A leucine on a β-strand lay in the middle of this site, with an isoleucine close by and glutamates around the rim. The target was an OB domain-containing protein from Thermofilum, and the binder a 125-residue nanobody. Every structure and outcome here was computed rather than measured, so each verdict on binding is a prediction.

Target sequence: MEIVLDAYLKVRVSEITLESIVSEGPNYYLVVSWKGLKLKTRKVCTVGFVESVSEGSRFTDVILGHEGALVLVRVWPDRSVHDSVAGISAGDAVKVLGTLRVFREQVYISPLVLRKVRPEYISEFVRRIEGDREAIFASLVERMPAGENTLKAGKSI

Starting nanobody: QVQLVETGGGLVQAGGSLRLSCAASGRSISSYVLAWFRQAPGTEREFVALINNEDNAVYADSVKGRFVISRDNDKNMAYLQMNSLKSEDTAIYYCGANERLLGTFTKKADGYDYWGQGTQVTVSS

In silico complex, binder last:
Amino acid sequence: MEIVLDAYLKVRVSEITLESIVSEGPNYYLVVSWKGLKLKTRKVCTVGFVESVSEGSRFTDVILGHEGALVLVRVWPDRSVHDSVAGISAGDAVKVLGTLRVFREQVYISPLVLRKVRPEYISEFVRRIEGDREAIFASLVERMPAGENTLKAGKSI
Amino acid sequence: QVQLVETGGGLVQAGGSLRLSCAASGRSISSYVLAWFRQAPGTEREFVALINNEDNAVYADSVKGRFVISRDNDKNMAYLQMNSLKSEDTAIYYCGANERLLGTFTKKADGYDYWGQGTQVTVSS
């Protein structure tokens, strides 16, 4: 059963892989397998430690790492989130909210929010992933009329 | 398929330098993530460094500031410049590649599909 979300799904960095991304028209979706379900979303929320910050002429790349997995976060200079990059250095714990993009077979997050967090927040975030997914599923089931088989949790815009 | 061959290993005194080379054949590496791992006897393969197709590099903490990964796509080569070598750097060094970035951008060995045979680096005290 596939549930399409119109909300930021908490995910581990390790769940963001090219193999887990599907394209539909101009959009890229992450598909996360969870308890026999497929959670599908354009919007991700994740955490990790900054491995590097590389400032280029066109954008700034931040490599975010957690549990040996890495994700590229690409910040364009004309976005309001760009100001947040100046306060971020290698070793910092950060939280990112954004949408997924693919360029030259490289997955990256286009961030809406990128901010420092306490290092302890990383483990707190990870502990909440399962509970958030259970709450999403429980909320979907509570809104379904009796006798319906499958509904999407949200709609693409 | 890409084939990888490491060269440049050898015996070197502590504090010395070596440059490892990884020659790729069969396919261009220009879209690949390339990595160096190492393995000492009785241990698992340990991440050393990686470089993606946009030249972003990531290093293990134990080598940061001493080792430099690079690539030359025109020559289909990857390199590891190793400076200020220590006895704990003694290991077989392996070049790994992730085909078409289908896996994760990762420090984990299981994220790399292609491997060379390895080259021995021995650092004497």

Numbering runs sequentially along each chain, without an antibody scheme. In the starting model, that leucine, target Leu70, was covered by binder Leu50 from CDR2 and Phe105 and Lys107 from CDR3. Binder Asn56 and Val58 lay against target Ile63, while binder Glu54 and Lys107 formed salt bridges with target Arg104 and Glu51, respectively. This design served as the first lead.

## Round 1: Thr104

T104V swapped a hydroxyl for a methyl in CDR3, where the threonine had only grazed target Ser14, Ile16 and Thr17. Grafting it onto the current lead left the predicted grip about the same, and it was not kept. The valine packed against Thr17, but binder Leu101 lost target Glu105 and Gln106, so gain and loss may have cancelled.

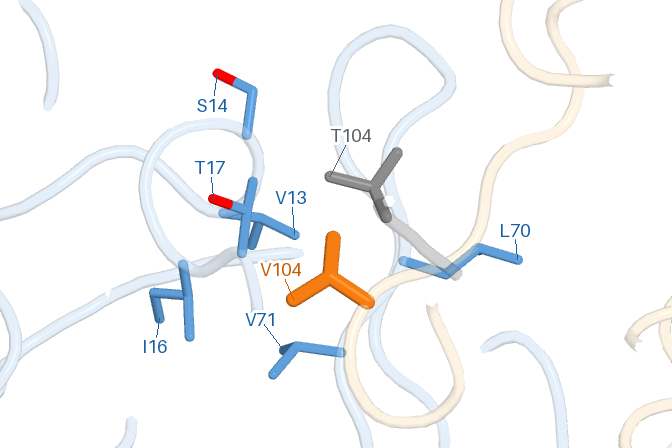
T104V near target Ser14, Ile16 and Thr17, with the old side chain gray, the new one orange and target residues blue. Here and below, any dashes link polar atoms that lie close in one sampled model; the discussion ignores those that don't recur across predictions.

## Round 2: Lys107

K107P replaced the CDR3 lysine that paired with target Glu51, packed against Gly68 and Leu70, and shared a backbone hydrogen bond with Gly68. The prediction: a far worse binder. No reliable pose emerged. Proline lacks both the charge and a backbone NH, and it constrains the loop, any of which could have been responsible.

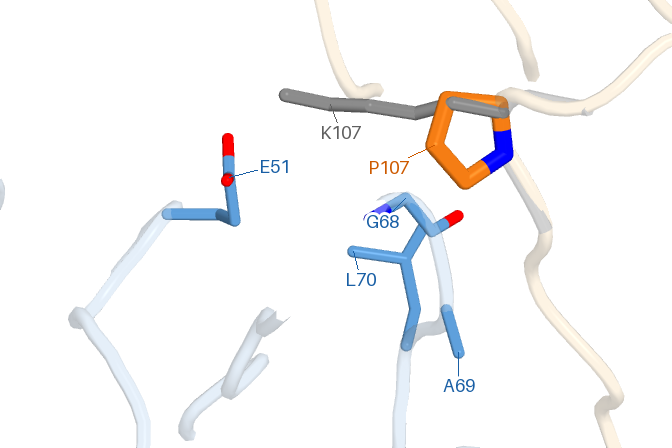
K107P overlaid beside target Glu51, Gly68 and Leu70.

## Round 3: Val58 and Arg100

V58K/R100Y changed a CDR2 valine resting on target Glu51 and Ile63 and a CDR3 arginine that just reached target Leu18. The pair likely made the nanobody a far looser binder than the current lead, and the model could not place it with confidence. Lysine may have been a poor partner for the nonpolar Ile63, but the tyrosine could equally have been at fault.

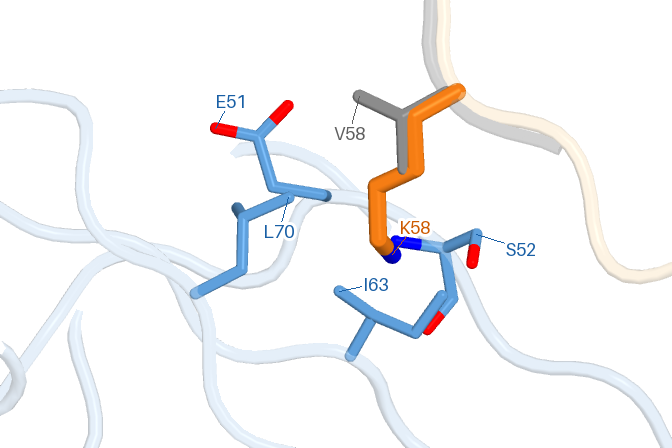
V58K overlaid near target Glu51, Ile63 and Leu70.

## Round 4: Asn52

N52L put a nonpolar side chain of similar size in CDR2, where the asparagine had brushed target Gln106. Adding it improved the modelled grip, and this design became the current lead. The leucine packed against Gln106, binder Asp55 gained a backbone hydrogen bond to target Ser54, and binder Leu101 settled on target Leu18. A nonpolar group probably suited this spot because it is cheaper to strip of water than an amide.

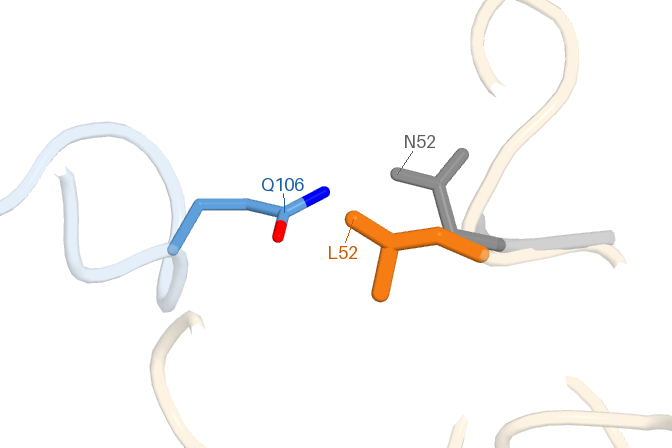
N52L beside target Gln106.

## Round 5: Gly103

G103K added a long, charged side chain to a CDR3 glycine that had sat at the fringe of target Leu70. The computed result: a worse binder. The lysine found no steady partner. Binder Leu101 gained a backbone hydrogen bond with target Glu19, while binder Phe105 traded target Ile63 for Gln106, suggesting that the loop had shifted unfavorably.

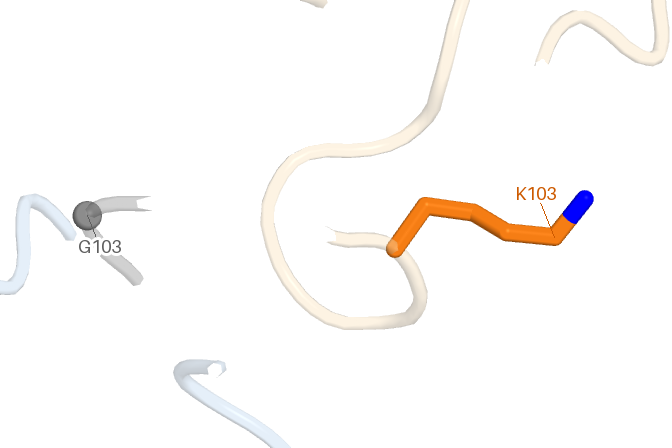
G103K in an overlay of the two binders, with no target residue close enough to draw.

## Round 6: Asn56 and Phe105

N56G/F105Y altered both loops. Asn56 had hydrogen-bonded to target Asp61 and packed against it and Ile63; Phe105 had covered Ile63 and Leu70 and bonded to the Leu70 backbone. Relative to the current lead, the pair was expected to give a far looser binder, with no trustworthy pose. Losing the asparagine's contacts and bringing a hydroxyl to a nonpolar patch were both plausible causes, and this round could not separate them.

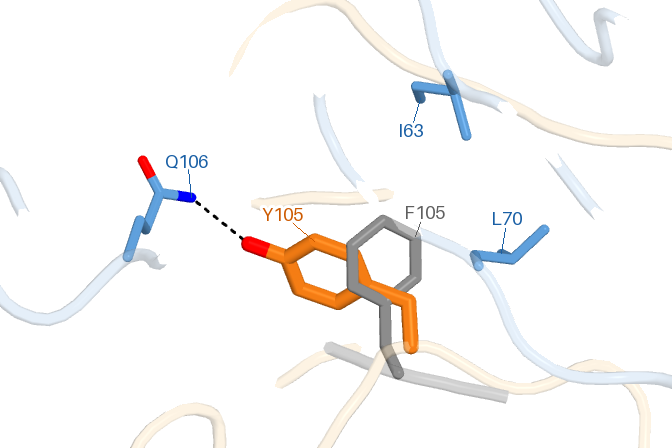
F105Y near target Ile63, Leu70 and Gln106.

## Round 7: Arg100 and Thr106

R100L/T106A removed two polar CDR3 side chains. The arginine by now lay against target Gln106, and the threonine hydrogen-bonded to the backbone of target Gly68. Grafting these onto the current lead greatly loosened its predicted grip and left the complex unresolved. Alanine has no hydroxyl to offer Gly68, and leucine no charge for the nearby glutamates. Arg100 had also been replaced in round 3, but never alone, so its importance stayed unproven.

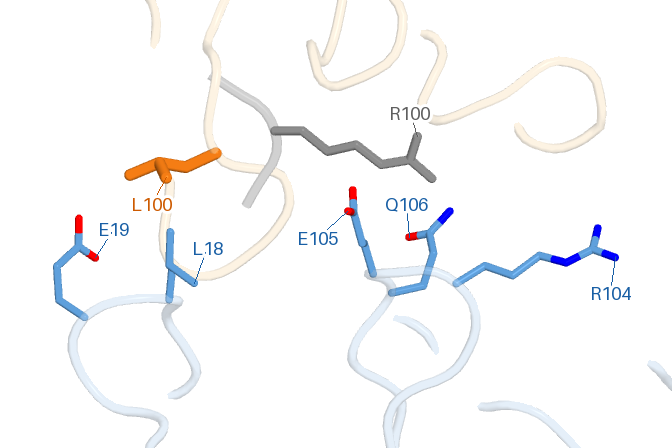
R100L overlaid near target Glu19, Glu105 and Gln106.

## Round 8: Gly103

G103S tried a small polar side chain at the glycine bordering target Leu70. The forecast: a worse binder. Serine packed against target Thr17 and hydrogen-bonded to the Leu18 backbone, and binder Val58 reached Leu70. Yet binder Phe105 again left target Ile63 for Gln106. With two such different replacements causing the same shift, the loop probably depended on a backbone shape that glycine adopts most easily.

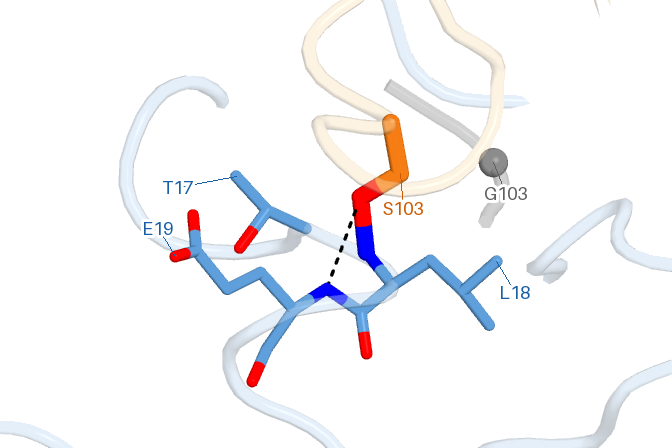
G103S in an overlay of the two binders, near target Thr17, Leu18 and Glu19.

## Round 9: Asn98 and Leu101

N98L/L101R changed two CDR3 residues, an asparagine without lasting target contacts and a leucine packed against target Leu18. Together they likely made a tighter binder, which became the current lead. Leu98 stayed clear of the target and Arg101 only skimmed Leu18, so the contacts did not explain the gain, and neither replacement could claim it alone.

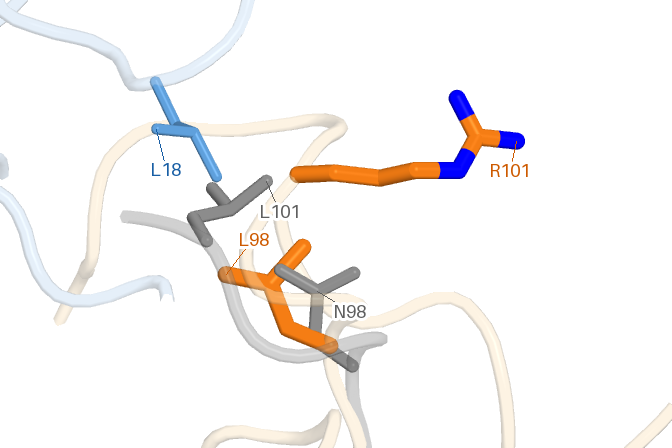
N98L/L101R, with target Leu18.

## Round 10: Phe105

F105G removed the aromatic side chain that had rested on target Leu70, at a position also bonded to that residue's backbone. Introducing it strengthened the predicted grip, and it was carried forward.

Gly105 kept the backbone bond. Binder Arg101 gained a salt bridge and a backbone hydrogen bond with target Glu19, and binder Ser31 in CDR1 bonded to target Glu105. Binder Asp55 lost its bond to target Ser54, and binder Lys107 came off Leu70. The smaller, more flexible residue may have let CDR3 settle toward Glu19.

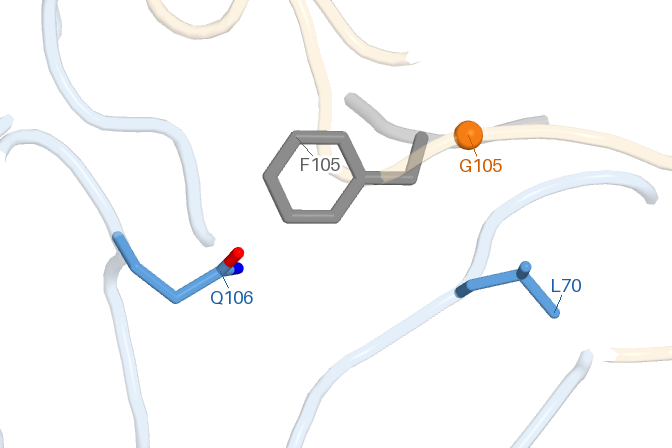
F105G beside target Leu70 and Gln106.

## Round 11: Lys108

K108N shortened and neutralized a CDR3 residue that had leaned on target Gly68. The prediction: essentially no change in binding, so the lysine stayed. Asparagine made only glancing contact with Glu67 and Gly68, which suggested that this side chain contributed little.

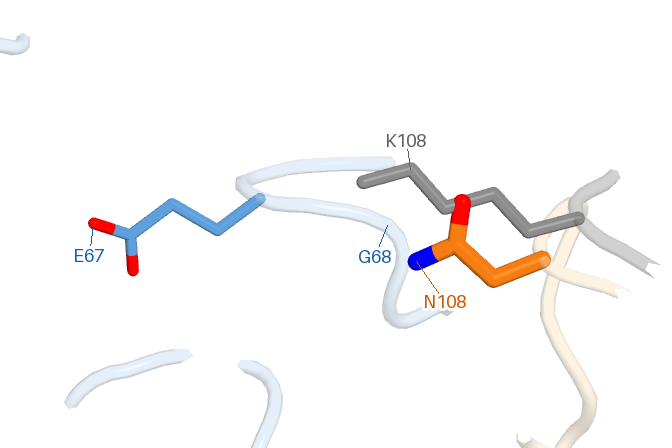
K108N near target Glu67 and Gly68.

## Round 12: Gly105

G105L put a nonpolar side chain on the glycine bonded to the target Leu70 backbone. It likely made the nanobody a looser binder than the current lead. The leucine kept that bond and packed against Leu70. Binder Leu52 moved from target Ile63 to Leu72 and Gln106, binder Thr104 exchanged its bond to the Leu70 backbone for packing on Ala69, and the salt bridge from binder Arg101 to target Glu19 disappeared. The added packing apparently did not repay the rearrangement.

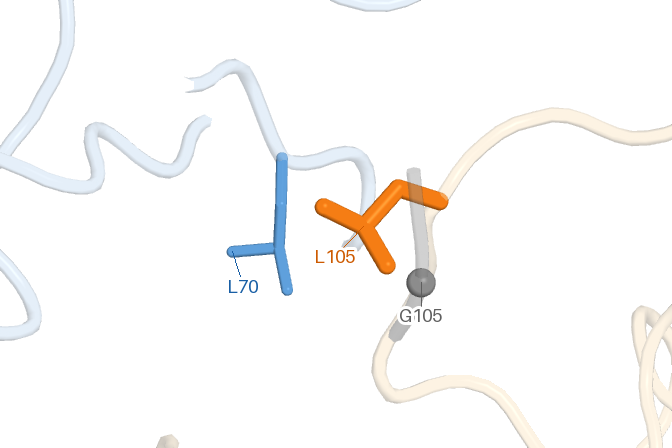
G105L beside target Leu70.

## Round 13: Gly105

G105R placed a long, cationic side chain at the same backbone contact with target Leu70. Grafting it onto the current lead sharply loosened the modelled grip, and no convincing pose was found. A bulky charged group was probably hard to accommodate against the leucine.

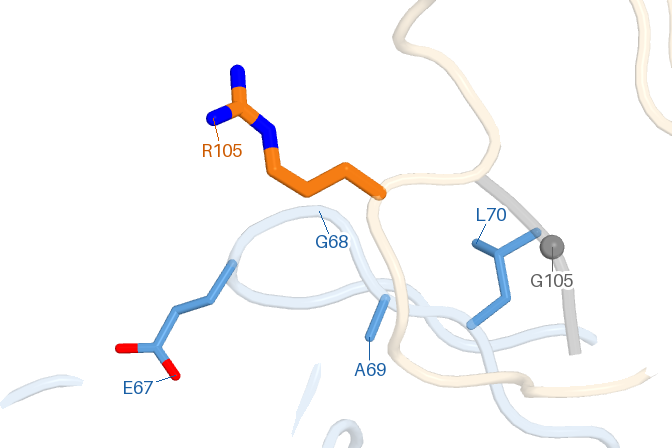
G105R overlaid near target Glu67, Gly68 and Leu70.

## Round 14: Gly105

G105I offered a β-branched alternative to the glycine paired with target Leu70. The computed verdict: about the same binding, and glycine was retained. Isoleucine held the backbone bond and packed against Leu70. Binder Arg101 lost both links to target Glu19, while binder Thr104 gave up its Leu70 bond, bonded to the Ser14 backbone and packed against Ser14 and Ala69. Those Ser14 contacts may have supplied compensation that the leucine variant lacked; size alone did not account for the results here.

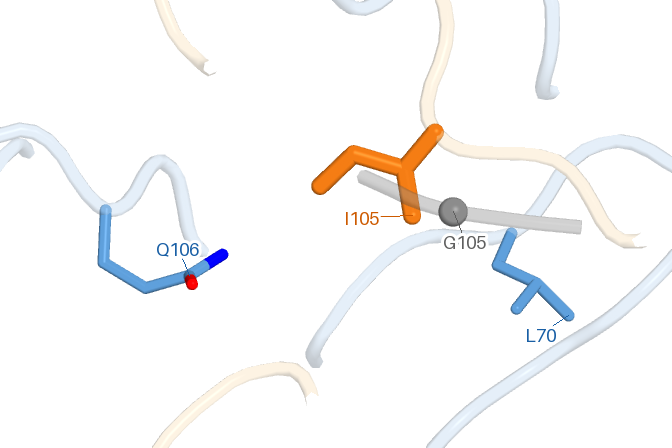
G105I near target Leu70 and Gln106.

## Round 15: Asp55

D55F exchanged a CDR2 aspartate, by then only loosely touching target Ser54, for an aromatic residue. It likely made the binder neither tighter nor looser, and was set aside. The phenylalanine engaged Ser54 just as faintly, presumably because the side chain had little target surface within reach.

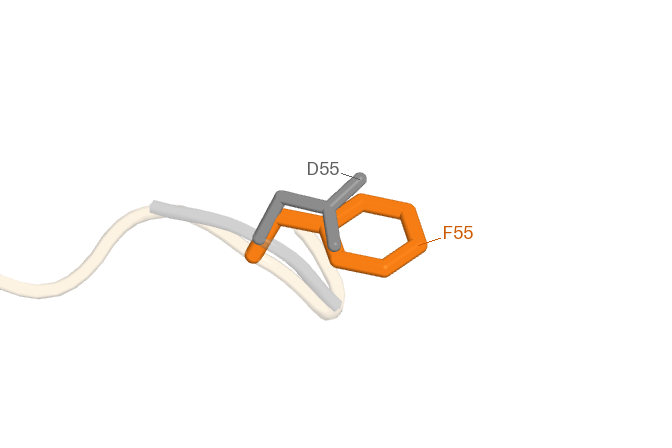
D55F, with no target residue near enough to draw.

## Round 16: Leu52

L52V trimmed the CDR2 leucine, which in the current lead packed against target Ile63. Making this replacement improved the predicted grip, and it was kept. Valine touched Ile63 and Gln106 only lightly. Binder Asp55 regained its backbone bond to target Ser54, binder Arg100 packed against target Gln106, and binder Arg101 added a backbone bond with target Leu18, although binder Thr104 lost its bond to Leu70. The shorter side chain may have stayed nonpolar while giving both loops room to seat.

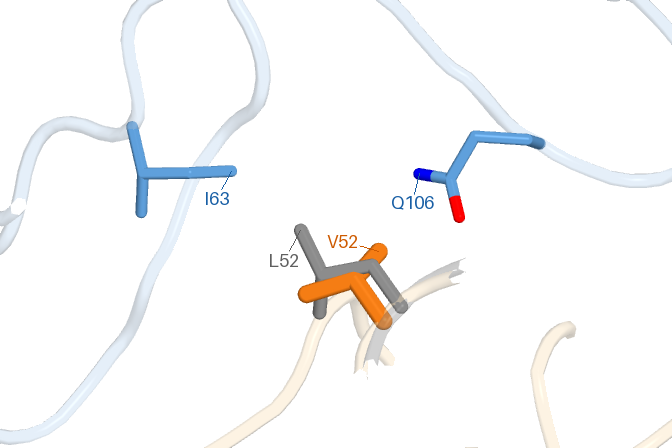
L52V near target Ile63 and Gln106.

## What the target wants

The best design overall carried N52V/N98L/L101R/F105G. It was predicted to bind far better than the starting nanobody, with a confidently modelled interface.

Final nanobody: QVQLVETGGGLVQAGGSLRLSCAASGRSISSYVLAWFRQAPGTEREFVALIVNEDNAVYADSVKGRFVISRDNDKNMAYLQMNSLKSEDTAIYYCGALERRLGTGTKKADGYDYWGQGTQVTVSS

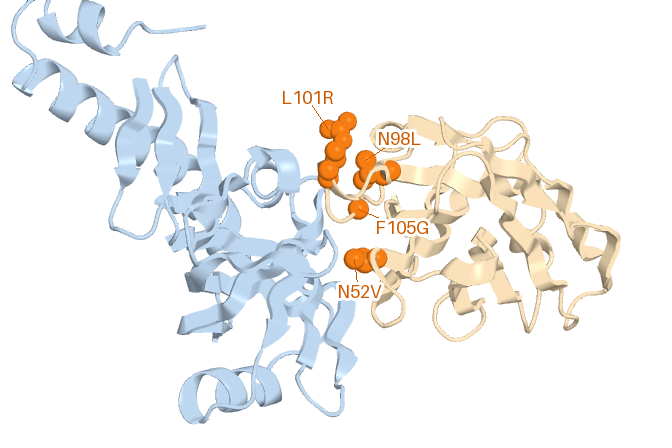
The final complex, with the target pale blue, the binder pale orange and side chains that differ from the start as orange spheres.

The predictions favored a CDR3 held largely through backbone contacts: binder Arg101 with target Leu18 and Glu19, Gly105 with target Leu70, and Thr106 with the backbone of target Gly68. Glycine did best at binder position 103, and at 105 only isoleucine matched it.

Positive side chains met the acidic rim, with binder Arg101 pairing with target Glu19 and Lys107 with target Glu51, though neither charge was tested in isolation. Binder Arg100 lay against target Glu105 and Gln106, while Ser31 and Thr104, respectively, hydrogen-bonded to those two residues.

Over the nonpolar center, the models favored modest side chains: binder Leu50 on target Leu70, Val58 on target Ile63, and valine ahead of leucine, itself ahead of asparagine, at position 52. Binder Asn56 linked that patch to target Asp61. Positions 55, 104 and 108 each tolerated the one replacement tried.

The predictions argued against proline at binder position 107, arginine or leucine at 105, and lysine or serine at 103. They also warranted caution at 56, 58, 100 and 106, which were changed only in pairs, each time with a large predicted loss.